Q: The target is ribose-5-phosphate isomerase A: MELKRVAGEKAAEYIKDGMILGLGTGSTSYHMIKKVGELVQNGMNLKAIATSRSTENLAKELHIPLVEIDEVDRIDLCIDGVDEIDKNFNAIKGGGGALFREKIVANLANEVIWIMDDSKLVDSIGAFPLPIEVLPYGYTQVIKKLETYSLNPKLRRKGDNIYITNNGNYIVDLHIGKPIDIIDVSEKVNGIIGALETGLFINMCKYIIVGTNNGAEVIENKIN

The starting nanobody, numbered sequentially: QVQLVETGGGLVQAGGSLRLSCVASGGTSRIQRVGWFRQAPGKERDFVAGIVLSWGLTYYQDSVKGRFTISRDNAKNTVYLQMNSLKPEDTAVYYCKALAALSDSSPSEYEVWGRGTLVTVSS

Predicted starting complex, target first:
């Protein structure tokens, strides 16, 4: 059974007629977005906000009605994937390079659902590199500062070229490789001029949906 | 490298119970997920039950839900499958599979299988 497809399709069951949706980015979100396309083709009234150019292009292909984030007063539901998540519902996102738009959309949403296969459930986040979106101007100085904190920064590349986000920025991946001290890392990174946003998504979800070998498991976030 | 050994298989009458054990050795702190699978003669290996050790999340194939229970004993590095109300269709070789991190600092995983243990349920 395709675990990502099971999770994505289960999440689509939470979509209601008349909603404004935040559509996530990545391989698990792909399956959810395909299902949204089916709902629209079958007559459901909804509007969507994409978290990336790749999600925007997929939504257009599927005839999902898109609106711009600056055109709405609310987002009812955001559905997106994660790279790691711990038992406190703190997640790493941004392996696909869309963390900034993903965070803006998730932060504006009334409810957030994270979708994943069961490999993303960890005891502590930090084995997956923590992405930081960085302004290109002065990026080498940001990397040097991160090095002084022993956060093992590495500039993200696409082949021989620097990876460029949909916002025109760079990504520096922090190869921490051990449990992240969320407060300490957040304070250090937030203090760096030119570090724009991190892939730390702290206790933002209402539910997670986990694809398993026996279908989708829905887990409610009851923390705070 | 993680190694797995299953024990507890045998012959049992329908309606009976067995408990399978999956004992892990070698790098056991890196084991993240454990599953039980079974292969009946002439069939493909099928999922039975699984546990995500970090979260304690358990899940079961529908045909065994309510009859089988997966559990763990971290002190013994052992995952159990308690099989109750056994039926002839439960007859199979049962395998445990572990998914383990390549290192303490890696998100990448590898899988390892045990050799299997035969369960025969007579009618």
């Amino acid at each position: 059974m395709e675990l990502k497809r099971v999770a994505g399709e289960k999440a689509a069951e939470y979509i209601k007629d008349g909603m404004i949706l935040g559509l996530g980015t990545g391989s698990t979100s792909y399956h959810m977005i395909k299902k949204v396309g089916e709902l629209v083709q079958n007559g459901m009234n909804l509007k969507a906000i994409a978290t990336s150019r790749s999600t925007e292009n997929l939504a257009k292909e599927l005839h999902i009605p898109l609106v711009e984030i600056d055109e709405v007063d609310r987002i009812d539901l955001c559905i997106d994937g994660v790279d790691e998540i711990d038992k406190n519902f703190n997640a790493i996102k941004g392996g696909g390079g869309a963390l900034f738009r993903e965070k803006i959309v998730a932060n504006l949403a009334n409810e957030v659902i994270w979708i994943m296969d069961d490999s993303k459930l960890v005891d502590s986040i930090g084995a997956f590199p923590l992405p930081i979106e960085v302004l290109p101007y002065g990026y080498t100085q940001v990397i040097k500062k991160l090095e002084t904190y022993s956060l093992n920064p590495k500039l993200r590349r696409k082949g021989d070229n620097i990876y460029i986000t949909n916002n025109g920025n760079y990504i520096v991946d922090l190869h921490i490789g051990k449990p992240i001290d969320i407060i300490d890392v957040s304070e250090k990174v937030n203090g760096i001029i030119g570090a724009l946003e991190t892939g730390l998504f702290i206790n933002m979800c209402k539910y997670i949906i986990v694809g398993t070998n026996n279908g989708a498991e829905v887990i409610e976030n009851k923390i705070n | 490298q993680v190694q797995l050994v299953e024990t507890g298989g045998g012959l049992v009458q329908a309606g009976g119970s067995l408990r399978l054990s999956c004992v892990a050795s070698g790098g056991t702190s890196r084991i993240q997920r454990v599953g039980w699978f079974r292969q009946a003669p002439g069939k493909e290996r099928d999922f039975v039950a699984g546990i995500v050790l970090s979260w304690g999340l358990t899940y079961y194939q529908d045909s065994v839900k309510g009859r089988f229970t997966i559990s763990r004993d971290n002190a013994k590095n052992t995952v159990y499958l308690q099989m109750n109300s056994l039926k002839p269709e439960d007859t199979a070789v049962y395998y445990c599979k572990a998914l383990a991190a390549l290192s303490d600092s890696s998100p990448s995983e590898y899988e390892v299988w045990g050799r299997g243990t035969l369960v025969t349920v007579s009618s």

A: Every structure here, and every verdict on whether binding rises, falls or holds, is computed rather than measured.

Q: The first step mutates Ser29 to Asp and Leu102 to Glu, neither in steady contact with the target. Does predicted affinity go up or down?

A: Up, so this becomes the reference, the best design so far. The binder shifts, and its Glu102 backbone hydrogen-bonds to target Lys120, while Asp29 stays unengaged. The new seating may explain the gain, but neither mutation can be credited alone.

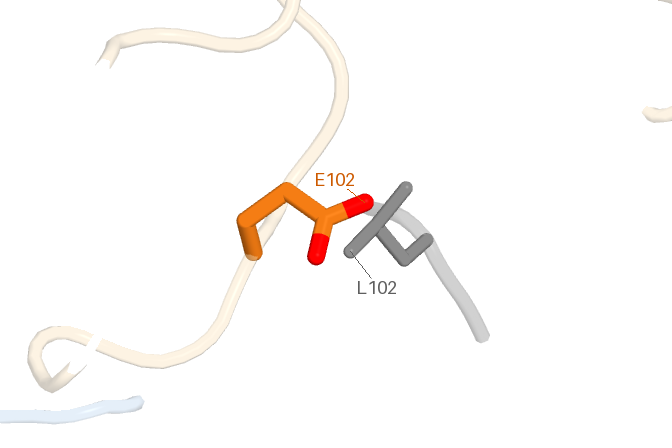
Leu102 to Glu, old binder overlaid on the new pose, with the old side chain gray and the new orange; target residues, blue elsewhere, are too distant to draw. These views use one predicted model apiece and draw its polar contacts as dashes; the text goes by what most predictions agree on, which may be fewer bonds.

Q: Would Gln32 to Leu with Ser108 to Ala bind any differently? Gln32 rests against target Ser119, and Ser108 grazes target Lys4.

A: Yes, more weakly in the prediction, so the reference stands. Neither replacement holds a contact, and the binder moves, losing the bond to target Lys120. Position 32 may prefer a polar side chain.

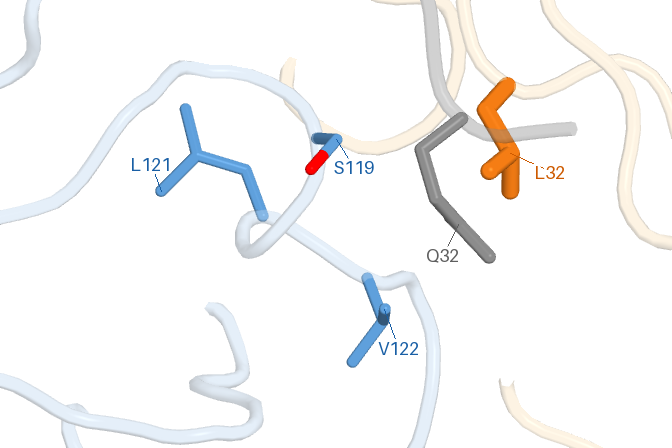
Gln32 to Leu, with target Ser119, Leu121 and Val122.

Q: Are Val52 to Thr and Asp104 to Leu an upgrade? Val52 lies against target Asp118 and Leu121. Asp104 hydrogen-bonds to target Thr28 and, through its backbone, Ser27 and Asp83.

A: No, a large predicted downgrade, and both are dropped. No reliable pose emerges, so contacts cannot explain it. Chemically, threonine brings a hydroxyl near a hydrophobic target leucine, while Leu104 lacks aspartate's hydrogen-bonding side chain.

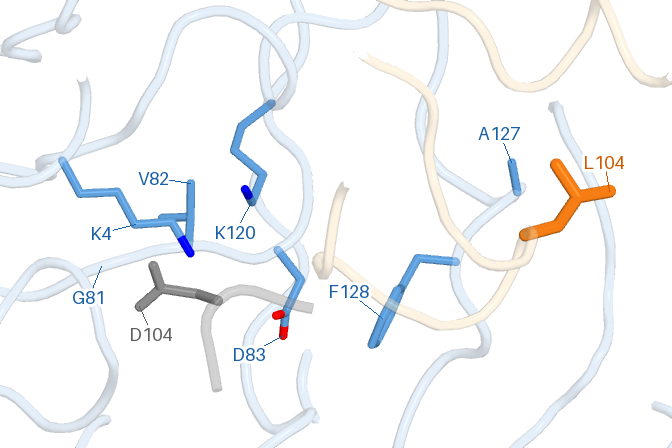
Asp104 to Leu, overlaid on the earlier pose, with target Lys4, Gly81, Asp83 and neighbors.

Q: Do Val52 to Tyr, at that same spot, and Ala101 to Ser, which brushes target Ser119, destabilize the association?

A: Yes, it is predicted to be far less stable, and both are discarded. Tyr52 hydrogen-bonds to target Asp118, and Ser101 skims target Lys178. However, the binder shifts and its Ser54 loses a bond to the target's Leu121 backbone. The ring may be too bulky here.

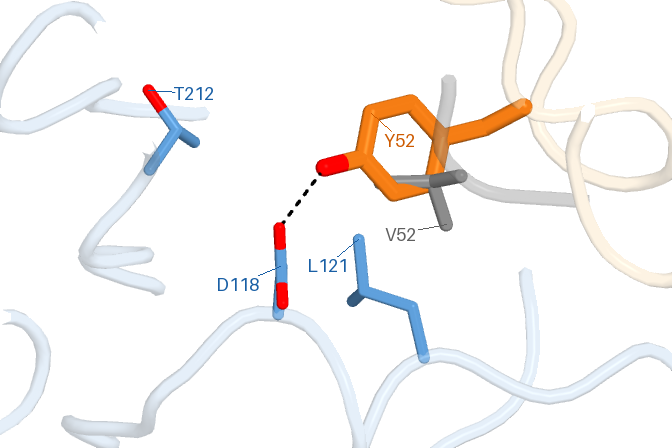
Val52 to Tyr, with target Asp118, Leu121 and Thr212.

Q: Does a variant with Tyr59 to His and Glu109 to Leu bind more tightly? Tyr59 hydrogen-bonds to target Asp118 and touches Thr212 and Asn214; Glu109 touches target Leu3.

A: No, modelled binding is weaker, so the reference holds. His59 keeps only target Thr212, and Leu109 just reaches target Ser119. A smaller, polar ring may cover this patch less well, though either mutation could be responsible.

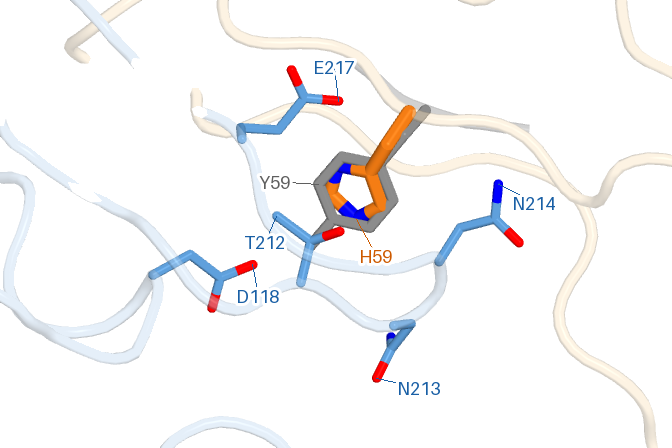
Tyr59 to His, with target Asp118, Thr212 and neighbors.

Q: Do Pro107 to Phe and Ser108 to Arg push affinity up or down? Both old residues graze target Lys4, and Pro107 also skims target Ser27.

A: Down, by prediction, and neither stays. Phe107 settles against target Ala127, Phe128 and Pro129, while Arg108 finds no steady partner. That hydrophobic contact looks suitable, but may not offset the shifted pose, in which binder Arg33 loses its bond to target Asn213.

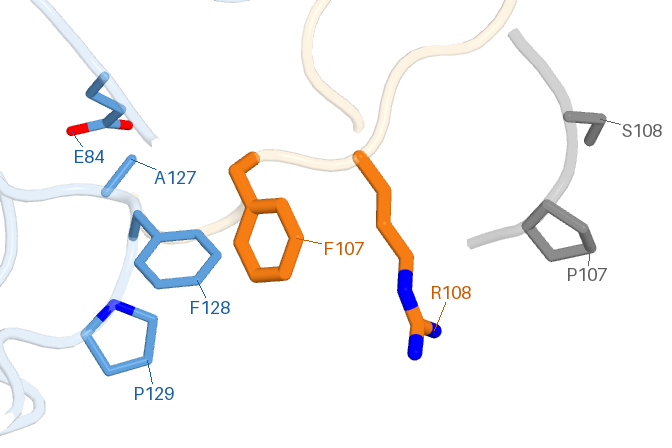
Pro107 to Phe and Ser108 to Arg, old binder overlaid on the new pose, with target Glu84, Ala127, Phe128 and Pro129.

Q: Would Arg33 to Phe with Asp104 to Leu change binding? Arg33 has that Asn213 bond and a salt bridge to target Asp118; Asp104 has its bonds around target Ser27.

A: Yes, it is expected to weaken, and both are set aside. Phe33 only brushes its former partners, and Leu104 skims target Ala127 and Lys178. Losing the charge pair plausibly contributes.

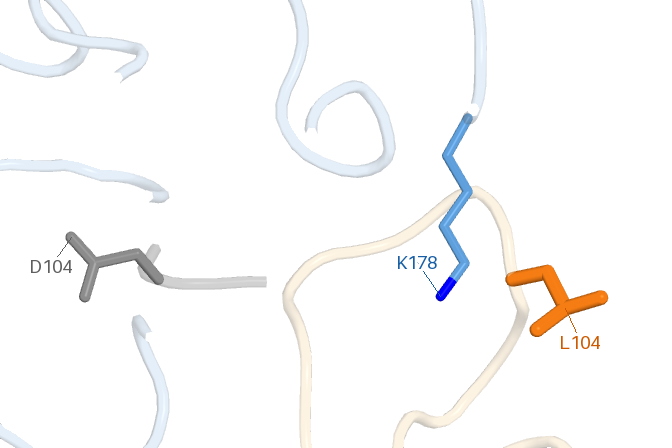
Asp104 to Leu, old binder overlaid on the new pose, with target Lys178.

Q: Suppose we swap Ser54 to Ile and Ser108 to Tyr. Ser54 hydrogen-bonds to target Lys87 and the Leu121 backbone, and touches Val122 and Asp123; Ser108 has only its faint Lys4 contact. An upgrade?

A: No, a computed downgrade, leaving the reference unchanged. Ile54 retains target Lys87 and Asp123 but loses Leu121 and Val122, and Tyr108 makes no lasting contact. This target loop probably favors a small hydroxyl that can bond to its backbone.

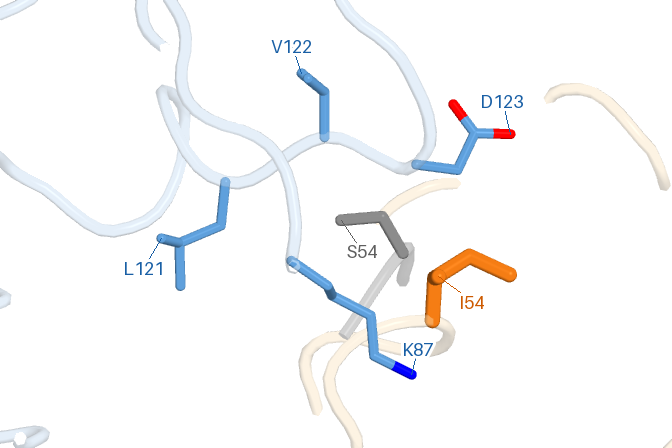
Ser54 to Ile, with target Lys87, Leu121, Val122 and Asp123.

Q: Do Thr58 to Ile and Tyr59 to Phe make the association less stable? Thr58 has no steady contact, while Tyr59 has its bond to target Asp118.

A: No, predicted stability rises, making this the reference. Ile58 remains unengaged, and Phe59 gives up the hydrogen bond but still lies against target Thr212. The binder shifts, and its Asp104 now pairs backbone to backbone with target Lys178. The ring may matter more than the hydroxyl, though Ile58 could contribute.

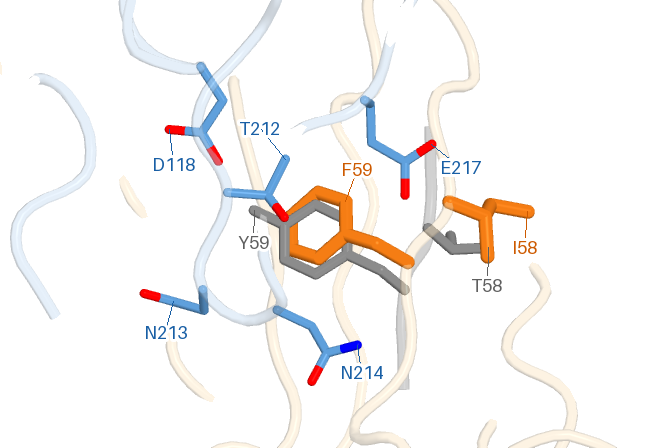
Tyr59 to Phe and Thr58 to Ile, with target Asp118, Thr212 and neighbors.

Q: Is binding tighter with Gln32 to Glu and Phe59 to Tyr? Gln32 now grazes target Lys178, and Phe59 sits on target Thr212.

A: No, it is predicted to be weaker, so neither is kept. Glu32 still only grazes the lysine, while Tyr59 regains its bond to target Asp118. That bond may not repay the cost of taking polar groups out of water.

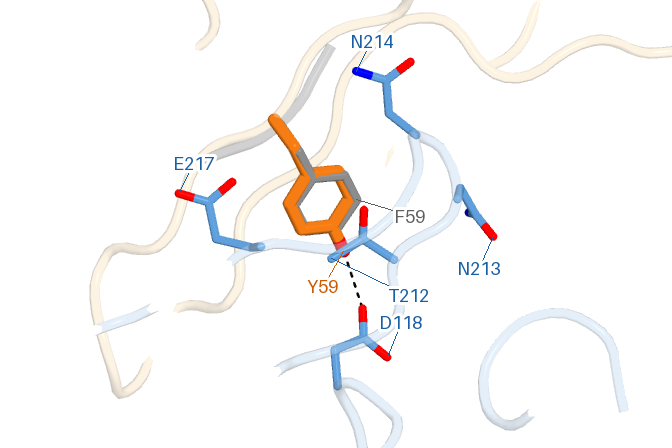
Phe59 to Tyr, with target Asp118, Thr212 and neighbors.

Q: Do Arg33 to Asn and Ser54 to Gly move affinity up or down? Arg33 bridges to target Asp118 and touches Ser119; Ser54 bonds to the target's Leu121 backbone.

A: Sharply down in the model, and the reference remains. Both replacements make only glancing contacts. The salt bridge and hydrogen bond vanish together, which likely explains the drop without showing which matters more.

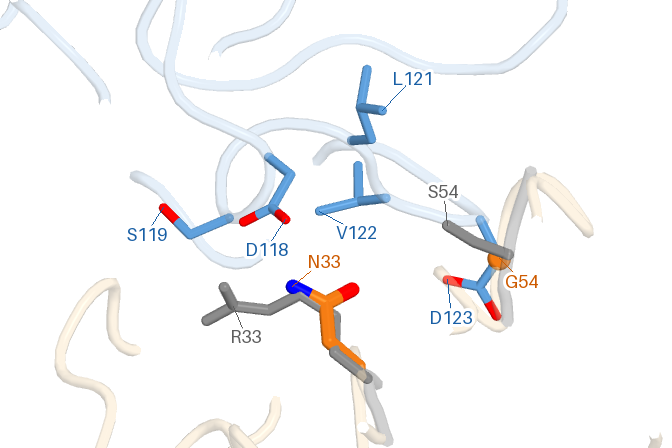
Ser54 to Gly and Arg33 to Asn, with target Asp118, Ser119, Leu121, Val122 and Asp123.

Q: Would Phe59 to Leu with Asp104 to Leu bind differently? These residues meet target Thr212 and Lys178, respectively.

A: Yes, more weakly by prediction, and both are dropped. Leu59 keeps target Thr212 and adds Glu217, but Leu104 loses the backbone bond to target Lys178. Aspartate may hold the binder's loop in place beside that positive residue.

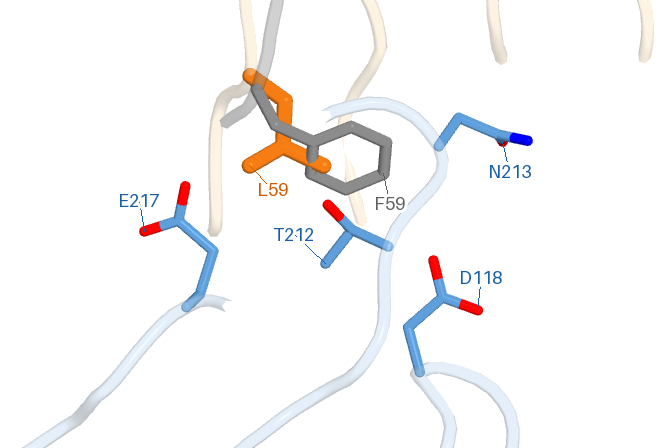
Phe59 to Leu, with target Asp118, Thr212, Asn213 and Glu217.

Q: Are Gln32 to Glu and Leu99 to Asn an upgrade? Gln32 skims target Lys178, and Leu99 has no steady contact at this point.

A: Yes, a predicted upgrade, and the new reference. Glu32 now forms a salt bridge with target Lys178, while Asn99 stays unengaged. Charge pairing is a plausible reason, but Glu32 made no such bridge alongside Tyr59 and Leu99, so its value seems to depend on context.

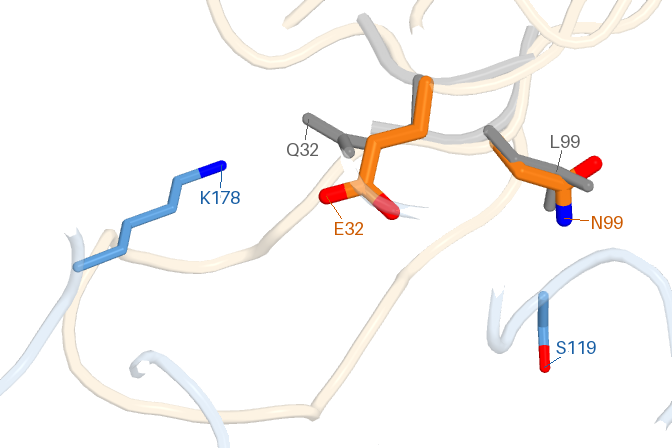
Gln32 to Glu and Leu99 to Asn, with target Ser119 and Lys178.

Q: Do Arg33 to Lys and Asp104 to Ser destabilize the association? Arg33 engages target Asp118 and Ser119, and Asp104 holds target Lys178.

A: Yes, computed stability falls greatly, and neither is kept. Lys33 preserves the salt bridge but loses target Ser119. Ser104 loses the Lys178 backbone bond, and binder Ser106 loses its own to target Ala127. Loosening of that binder loop may be the cause, or arginine may offer more than charge.

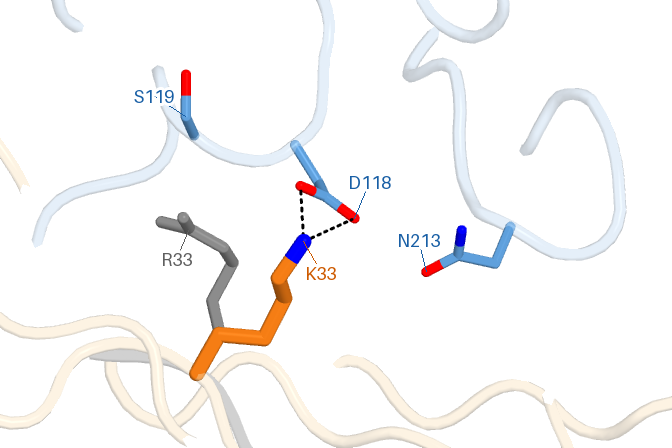
Arg33 to Lys, with target Asp118, Ser119 and Asn213.

Q: Which design comes out best?

A: The one carrying Asp29, Glu32, Ile58, Phe59, Asn99 and Glu102, predicted to bind far better than the start, with a confidently modelled interface: QVQLVETGGGLVQAGGSLRLSCVASGGTDRIERVGWFRQAPGKERDFVAGIVLSWGLIFYQDSVKGRFTISRDNAKNTVYLQMNSLKPEDTAVYYCKANAAESDSSPSEYEVWGRGTLVTVSS

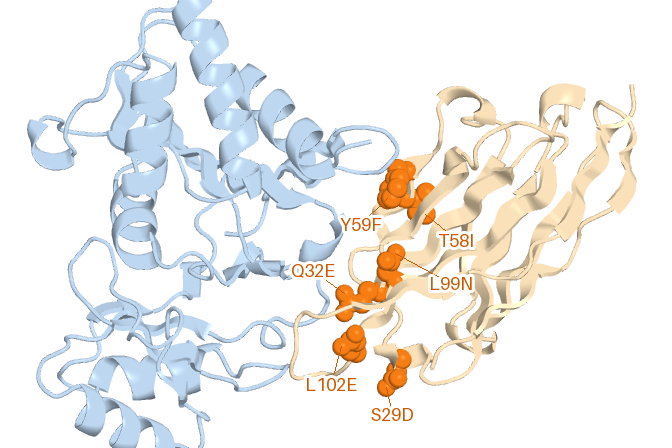
The final complex, target pale blue and binder pale orange, with side chains that differ from the start as orange spheres.

Q: What does this target want from a binder?

A: The predictions favor a CDR2 with compact, hydrophobic Val52 against target Leu121, small Ser54 bonding to that residue's backbone, and Phe59 on target Thr212. Binder Trp55, never varied, fills a largely hydrophobic patch including target Ile85, Phe89, Leu121, Ile208 and Ile219. Framework Tyr60 and Asp62, also untested, hydrogen-bond to target Asn214.

They also favor Arg33 facing target Asp118, and acidic Glu32 and Asp104 near target Lys178, with the binder's CDR3 following the target's backbone at Lys178 and Ala127 and placing Pro107 on Phe128.

They argue against bulk or polarity at binder position 52, losing the hydroxyl at 54, and replacing Arg33 or Asp104. An added hydrogen bond alone does not ensure a predicted gain. Because mutations always come in pairs, each single-position preference remains an inference.